# Side-chain changes in a minibinder designed against glycine cleavage system H protein

The target was the H protein of the glycine cleavage system from Phenylobacterium zucineum, a member of a family of small lipoyl-carrying proteins. The designs were 68-residue minibinders.

Target sequence: MRFTKDHEWVALDGDVATIGITAHAAEQLGDVVFVEVPEVGRQVKAGDAFAVVESVKAASDVYAPVTGEVVEANEALSGAPETVNAEPEAGGWFAKVRVADPAELDGLMDKAAYDAFVANS

Starting binder sequence: RDLRIAEVRVRGSPRVLVVYGEYIFIVSAAFYRFLLKKFRGDERRVAEYLVEILDPKTREEAREILSQ

Predicted starting complex, target first:
């Protein structure tokens, strides 16, 4: 699992990346009340805002960690946004992207680097 | 209560400012559009709903943005 400075996680299986927000991000947001996931078929570039999370405390954009095509979106979050708090790094995934540029993954943090980043923030 | 709605950007992200009596909220544009559909275009009902569900601290943070 790889991580961004914007608290997204990336789990790669073949050329398909599953993307969500970290447990840390979900805790900082508080109770999530709304999620907008990207449309299937959308082309995204790394750094694009491609999903939205709204909590009782804040609104946050979710940024695509990789460039590619959205091949799946977790539509269950529309009816059950609290899943992001309950299972942020499991059932609370947002989208799956077929990776166009695998070199972009080399720039992402591993777990140890991410934990150190959070501790120093 | 007096109700004012404005589109704003916060660090490049589209937001909607909702001023409703003493309450001030900034919400994502996506969430506002979702709520507006839910309440069939009734912006006053959207504002009432936001009062019920959002954290009072969010309201105070919005005041800081407005005082720029």
């Amino acid at each position: 699992m790889r991580f961004t400075k914007d608290h997204e996680w990336v789990a790669l299986d073949g050329d398909v990346a599953t993307i969500g927000i970290t447990a840390h991000a979900a805790e900082q947001l508080g109770d999530v009340v709304f999620v907008e996931v990207p449309e299937v078929g959308r082309q995204v570039k790394a750094g694009d805002a491609f999903a939205v999370v709204e909590s009782v405390k804040a609104a946050s954009d979710v940024y695509a960690p990789v460039t590619g095509e959205v091949v799946e979106a977790n539509e269950a979050l529309s009816g059950a946004p609290e899943t992001v708090n309950a299972e942020p790094e499991a059932g609370g995934w947002f989208a799956k992207v077929r990776v166009a540029d695998p070199a972009e993954l080399d720039g992402l943090m591993d777990k140890a680097a991410y934990d150190a980043f959070v501790a120093n923030s | 209560r007096d109700l004012r709605i404005a589109e704003v950007r916060v660090r490049g992200s589209p937001r909607v400012l909702v001023v409703y009596g003493e309450y001030i909220f900034i919400v994502s544009a996506a969430f506002y559009r979702f709520l507006l559909k839910k309440f069939r275009g009734d912006e006053r009902r959207v504002a009432e709903y936001l009062v019920e569900i959002l954290d009072p601290k969010t309201r105070e943070e919005a005041r800081e943005i407005l005082s720029q």

The site on the target comprised the strand residues Val33, Phe34, Glu36, Val52, Glu54, Ser55, Ala58, Ala59, Ser60, Asp61 and Tyr63, together with the loop residues Val56 and Lys57. All structures and binding effects described here were predicted by computation, and none was measured.

Each variant was built from, and compared with, the best design at that point, called the parent. Changes always refer to the binder.

## Glu22Asp + Ser28Ala

Binder Glu22, in a loop, had no lasting contact with the target. Ser28, in the third strand, hydrogen-bonded to target Glu54 through both its backbone and its side chain.

Predicted affinity was higher, and this variant became the parent. Ala28 kept the backbone hydrogen bond, while Asp22 remained out of contact. The serine hydroxyl therefore appeared dispensable, but the contacts did not explain the gain, and neither change could be credited alone.

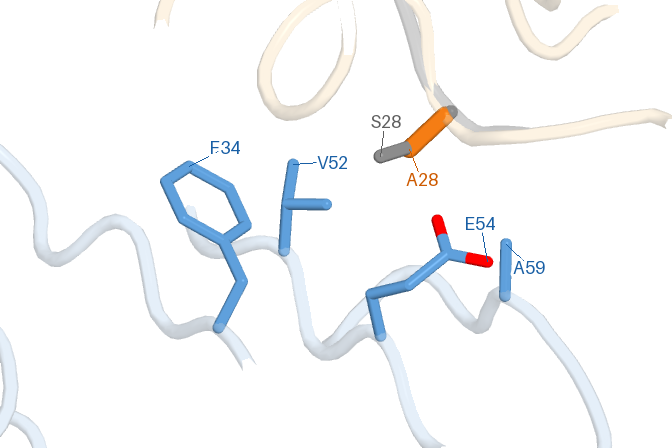
Ser28Ala near target Phe34, Val52, Glu54 and Ala59, with the old side chain in gray, the new one in orange and target residues in blue. The close-ups each come from a single predicted structure, whose polar contacts are dashed; a bond that most other predictions lack is treated as absent in the text.

## Phe31Asp + Arg59Gln

In the binder's first helix, Phe31 lay against target Val33, Phe34 and Glu54. Arg59, in the third helix, formed a salt bridge with target Glu54, hydrogen-bonded to the backbone of Ser55 and rested against Lys57 and Ala58.

By the model, this variant was far less likely to bind, and it was discarded. No reliable arrangement of the complex emerged. Aspartate would put a negative charge on a largely nonpolar patch beside target Glu54, while glutamine would remove a compensating positive charge. Either could have been responsible.

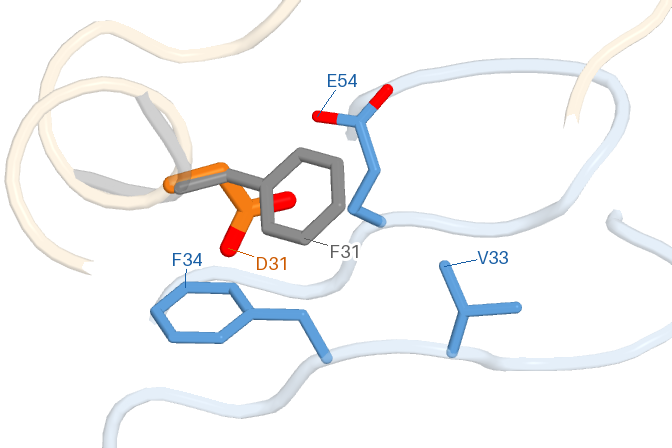
Phe31Asp laid onto the parent's pose, with target Val33, Phe34 and Glu54.

## Ser13Asp + Arg15Ile

Both positions lay in the binder's second strand. Ser13 hydrogen-bonded to target Asp61, and Arg15 formed a salt bridge with the same aspartate while lying against Ala59.

The modelled interaction became much weaker, and the parent was retained. The variant could not be placed on the target with confidence. Isoleucine cannot form a salt bridge, and Asp13 would bring a like charge toward target Asp61, so together the changes probably undid the polar pairing there.

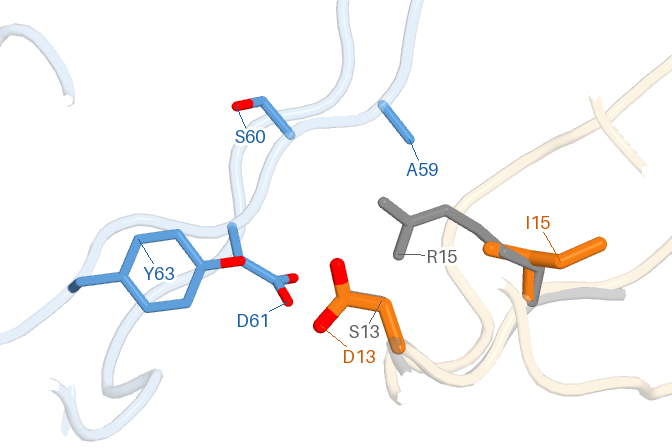
Ser13Asp + Arg15Ile laid onto the parent's pose, with target Ala59, Ser60, Asp61 and Tyr63.

## Leu54His + Glu61Asn

Binder Leu54, in a loop, packed against target Val56. Binder Glu61, in the third helix, only grazed target Ala59.

Predicted affinity was much lower, so neither change was kept. His54 scarcely reached Val56, and Asn61 made no persistent contact. The backbone hydrogen bond between binder Asp55 and target Val56 disappeared. Binder Arg59 came to lie against Val56, giving up its salt bridge with target Glu54 and its packing with Lys57. The more polar histidine plausibly suited the valine less well than leucine did, although Glu61Asn may have contributed.

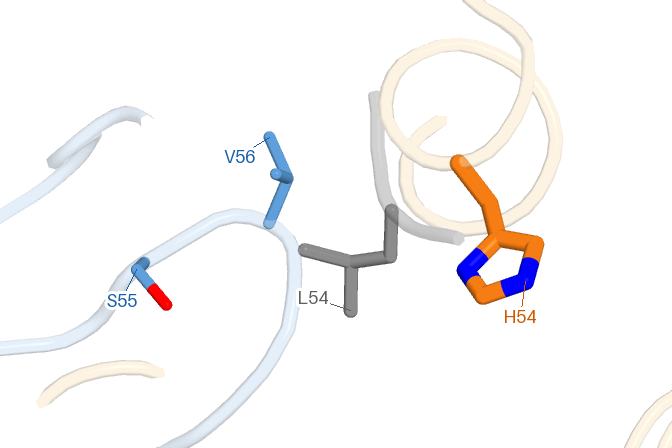
Leu54His beside target Ser55 and Val56.

## Ile26Arg + Val27Lys

These neighbors belonged to the binder's third strand. Ile26 made only marginal contact with target Glu54, whereas Val27 packed against it.

The model rated this variant far less likely to bind, and the parent stood. No dependable pose was found, even though positive charges might seem to complement a glutamate. Isoleucine and valine favor strand conformations and often pack into a protein's core, so replacing both with long, charged residues may have disturbed the strand itself.

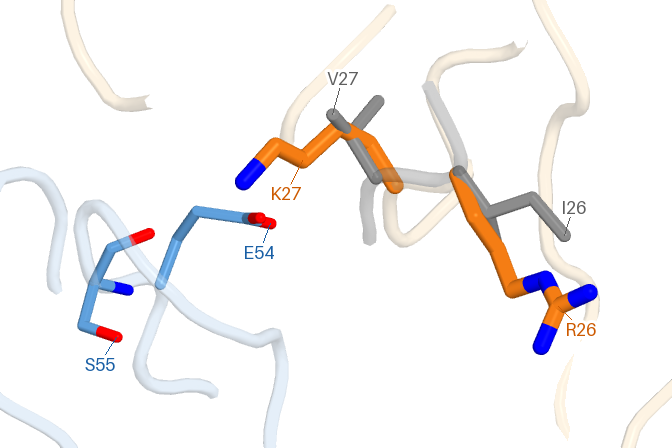
Ile26Arg + Val27Lys laid onto the parent's pose, with target Glu54 and Ser55.

## Val19Ile

Val19 sat in the binder's second strand and had no consistent contact with the target.

The modelled interaction became much stronger, and the variant was adopted as the parent. Ile19 did not engage the target either, but contacts shifted elsewhere. Binder Asp55 now packed against target Val56, and binder Lys57 hydrogen-bonded to the backbone of target Lys57. Binder Phe31 lost contact with target Val33, and binder Arg59 lost its salt bridge with Glu54 and its packing against Lys57. The extra methylene group may have adjusted packing within the binder and so altered how its loop met the target.

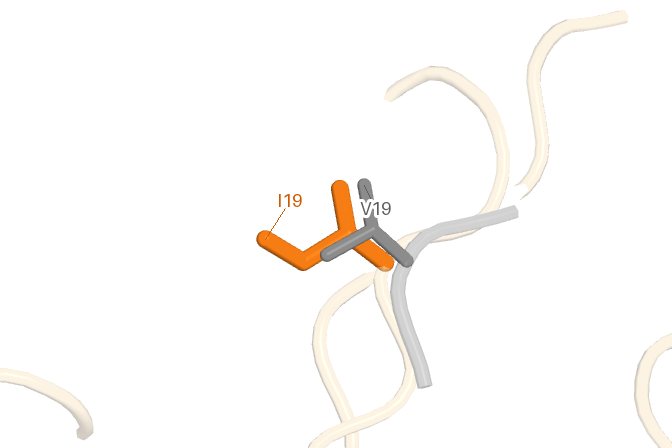
Val19Ile, with no target residue close enough to be drawn.

## Phe34Val

Binder Phe34, in the first helix, rested against the target's own Phe34.

Predicted affinity was essentially unchanged, and the change was not carried forward. Val34 still touched the target phenylalanine. Binder Phe31 regained target Val33, while binder Ala30 lost target Val52. A smaller nonpolar side chain seemed sufficient here, with no need for an aromatic ring.

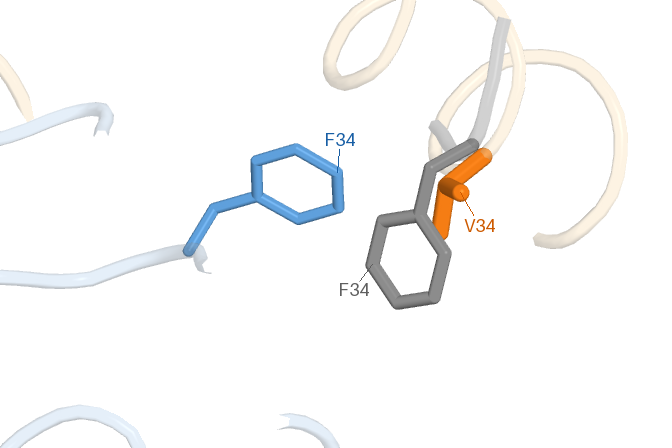
Phe34Val beside target Phe34.

## Val27Ile + Lys57Tyr

Binder Val27 lay against target Glu54, and binder Lys57, in a loop, hydrogen-bonded to the backbone of target Lys57.

By the model, the variant was about as likely to bind as the parent, which stayed in place. Ile27 packed against Glu54 as before, and Tyr57 also hydrogen-bonded to the target backbone. Isoleucine preserved the branched, nonpolar character of valine, and the bond from position 57 apparently did not require a positive charge.

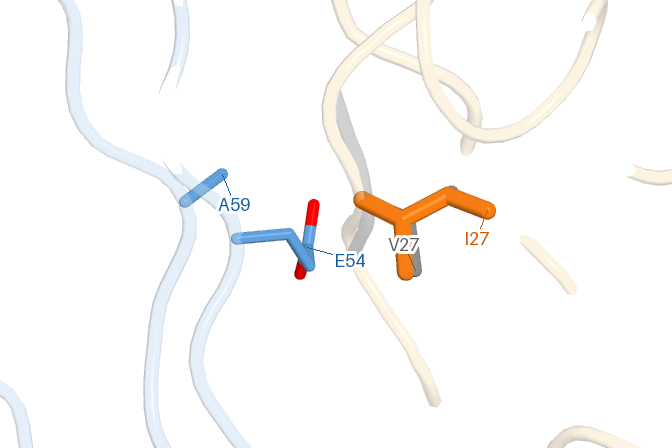
Val27Ile near target Glu54 and Ala59.

## Arg15Tyr + Ala30Tyr

Binder Arg15 contacted target Ala59 and paired with Asp61. Ala30, in the first helix, sat against target Phe34 and Val52.

Predicted affinity was far lower, and the variant was set aside. Tyr15 still touched Ala59 but could not replace the salt bridge. Tyr30 contacted target Phe34, Val52 and now Glu36, while binder Asp55 stopped packing against target Val56. The lost charge pair, the added bulk at position 30, or both could account for the decline.

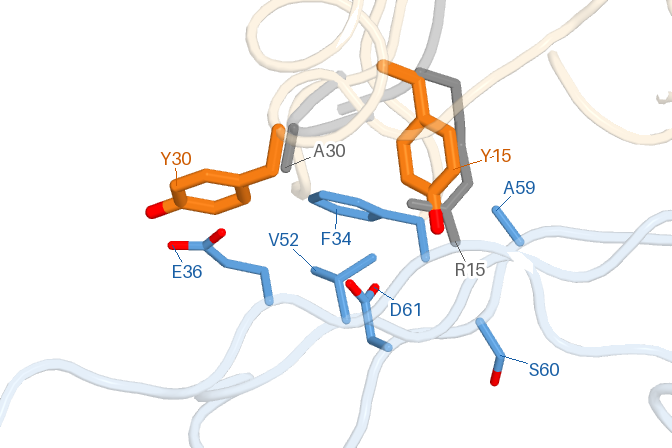
Arg15Tyr + Ala30Tyr with target Phe34, Glu36, Val52, Ala59, Ser60 and Asp61.

## Ala28Asn

Ala28 in the binder's third strand was linked to target Glu54 by a backbone hydrogen bond.

The modelled interaction held at about the same strength, so alanine was retained. Asn28 kept the backbone bond, added hydrogen bonds to target Glu54 and the backbone of Val53, and packed against Val52 and Ala59. Binder Ala30 lost its contact with Val52. The new bonds may only have repaid the cost of taking a polar amide out of water.

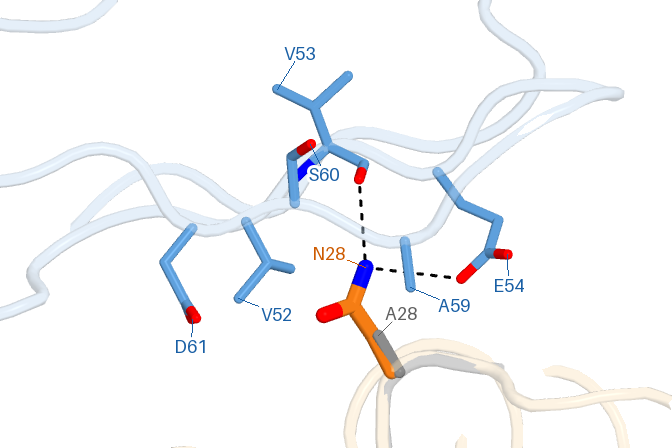
Ala28Asn with target Val52, Val53, Glu54, Ala59, Ser60 and Asp61.

## Arg15Leu + Ala30Leu

In the parent, Arg15 reached target Ala59 and made the salt bridge to Asp61, while Ala30 touched target Phe34 and Val52.

The variant was much less likely to bind, according to the model, and was dropped. Its position on the target was uncertain. As with the tyrosine pair, removal of the positive charge coincided with enlargement of Ala30, so their effects could not be separated. Leucine's nonpolar character might suit Phe34 and Val52, but only if there were room for it.

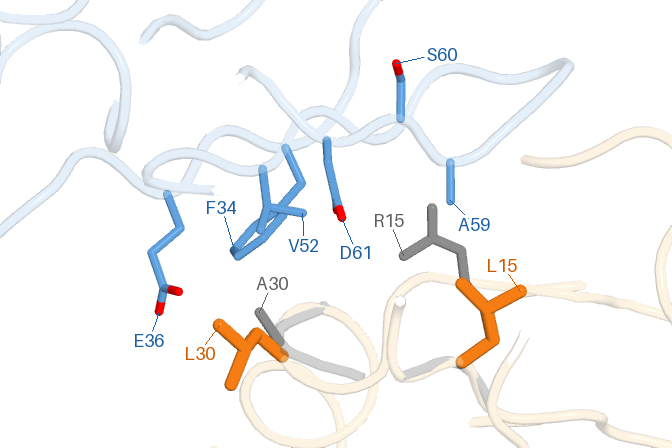
Arg15Leu + Ala30Leu laid onto the parent's pose, with target Phe34, Glu36, Val52, Ala59, Ser60 and Asp61.

## Phe31Trp

Binder Phe31, in the first helix, packed against target Phe34 and Glu54 in this parent.

The modelled interaction weakened sharply, and phenylalanine was kept. Trp31 maintained those contacts and also reached target Val33, so the contacts alone did not explain the result. The larger indole ring may have fitted less comfortably between helix and target.

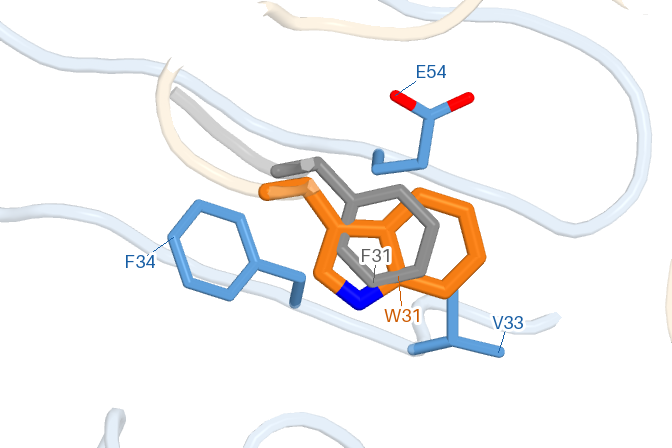
Phe31Trp with target Val33, Phe34 and Glu54.

## Leu54Trp

Leu54 in the binder loop lay against target Val56.

Predicted affinity fell a long way, leaving the parent in place. Trp54 only brushed Val56. Binder Asp55 lost both its backbone hydrogen bond and its packing with that valine, and binder Lys57 lost its bond to the target backbone, although binder Phe31 regained target Val33. Like histidine, the flat tryptophan ring seemed unable to reproduce leucine's fit and keep the loop seated.

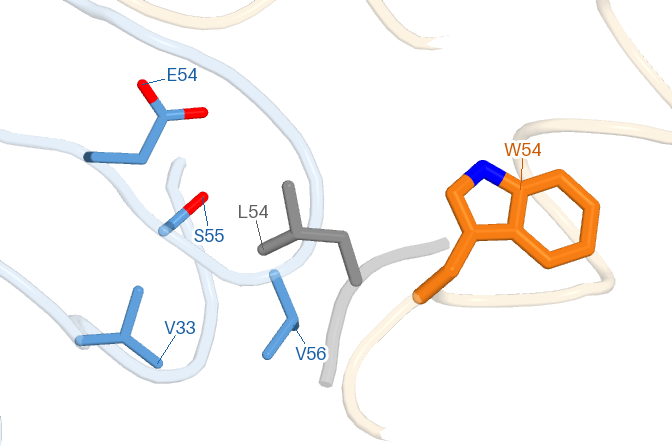
Leu54Trp with target Val33, Glu54, Ser55 and Val56.

## Ala30Trp

The methyl group of binder Ala30 faced target Phe34 and Val52.

By the model, binding became far less likely, and the change was rejected. No well-defined complex was obtained. This single change showed that bulk at position 30 could be damaging even with Arg15 intact, probably because the helix lay too close to the target to admit a large side chain.

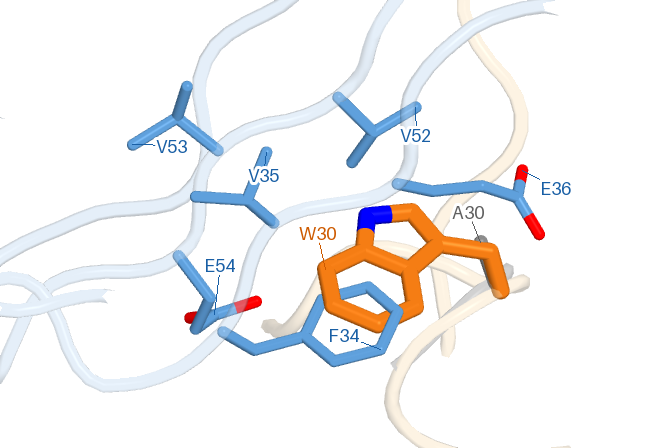
Ala30Trp laid onto the parent's pose, with target Phe34, Val35, Glu36, Val52, Val53 and Glu54.

## Leu54Glu

Binder Leu54 provided a nonpolar contact from the loop to target Val56.

The modelled interaction was much weaker, and leucine was retained. The new glutamate made no sustained contact with the target. The hydrogen bonds from binder Asp55 and Lys57 to the target backbone vanished, and binder Ala30 left target Val52, while binder Phe31 picked up Val33. A carboxylate is a poor partner for valine, and the result again suggested that leucine's packing helped position the loop.

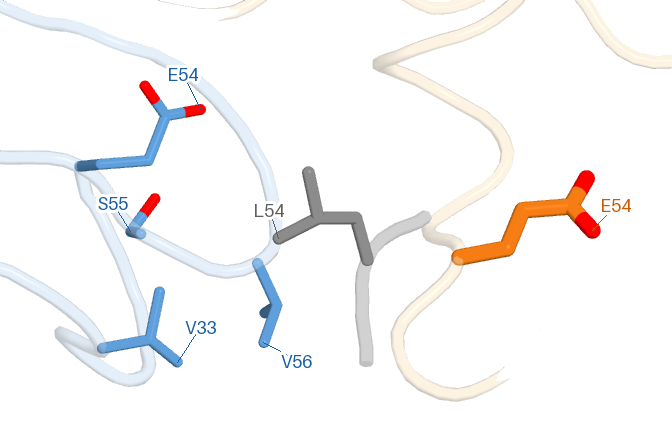
Leu54Glu with target Val33, Glu54, Ser55 and Val56.

## Val27Ile + Asp55Glu

Binder Val27 contacted target Glu54. Asp55, in the binder loop, packed against target Val56 and shared a backbone-to-backbone hydrogen bond with it.

Predicted affinity hardly moved, and the parent was kept. Ile27 again rested on Glu54. Glu55 preserved the backbone bond, but its packing shifted from Val56 to target Lys57. Both changes were conservative, and a bond between backbones can plausibly survive a modest lengthening of the side chain.

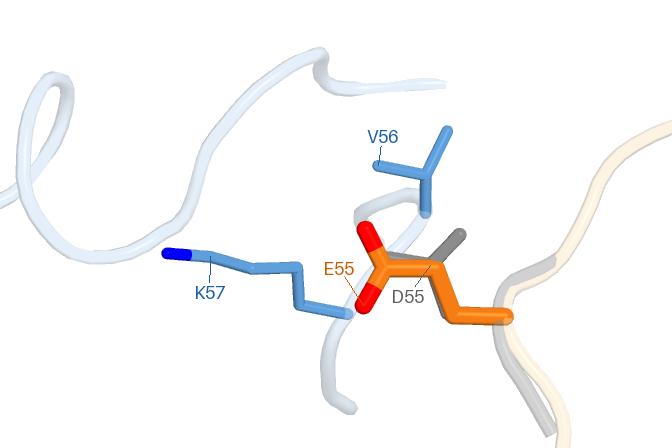
Asp55Glu beside target Val56 and Lys57.

## The final design

The best design overall carried Val19Ile + Glu22Asp + Ser28Ala. Its predicted affinity was much higher than that of the starting binder, and its interface was modelled with confidence.

Final binder sequence: RDLRIAEVRVRGSPRVLVIYGDYIFIVAAAFYRFLLKKFRGDERRVAEYLVEILDPKTREEAREILSQ

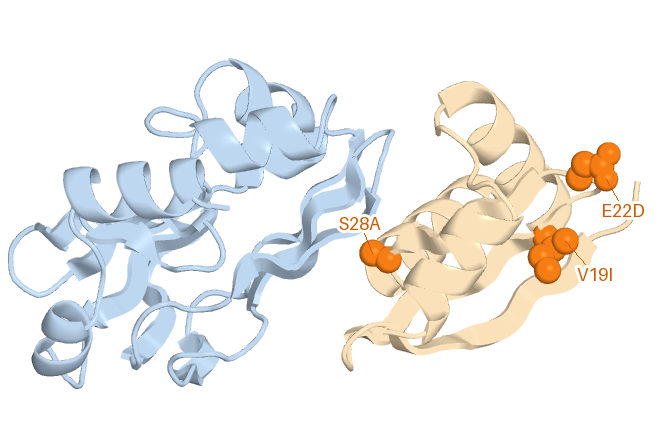
The whole final complex, with the target in pale blue, the binder in pale orange and the side chains that differ from the start as orange spheres.

## What the predictions favored at this site

Around target Phe34 and Val52, the predictions favored a close nonpolar fit, with a small alanine at binder position 30, phenylalanine at 31, and either phenylalanine or valine at 34. At target Val56 they favored leucine at binder position 54, since every replacement cost the neighboring backbone hydrogen bond from Asp55. Positions 55 and 57 were more permissive, accepting glutamate and tyrosine respectively.

Beside target Glu54, the model favored a branched nonpolar residue at binder position 27 and a backbone hydrogen bond from 28, where alanine sufficed. At target Asp61 it favored keeping the hydrogen bond from Ser13 and the salt bridge from Arg15, although neither residue was changed alone. Away from the interface, isoleucine at binder position 19 gave a large predicted gain, apparently indirectly.

The predictions argued against tryptophan at binder positions 30 and 31, and against aromatic or charged replacements for Leu54. Paired changes also cautioned against acidic residues at 13 or 31, loss of the charge at 15, and long basic residues at 26 and 27. Extra contacts alone did not raise predicted affinity, as Ala28Asn and Phe31Trp showed.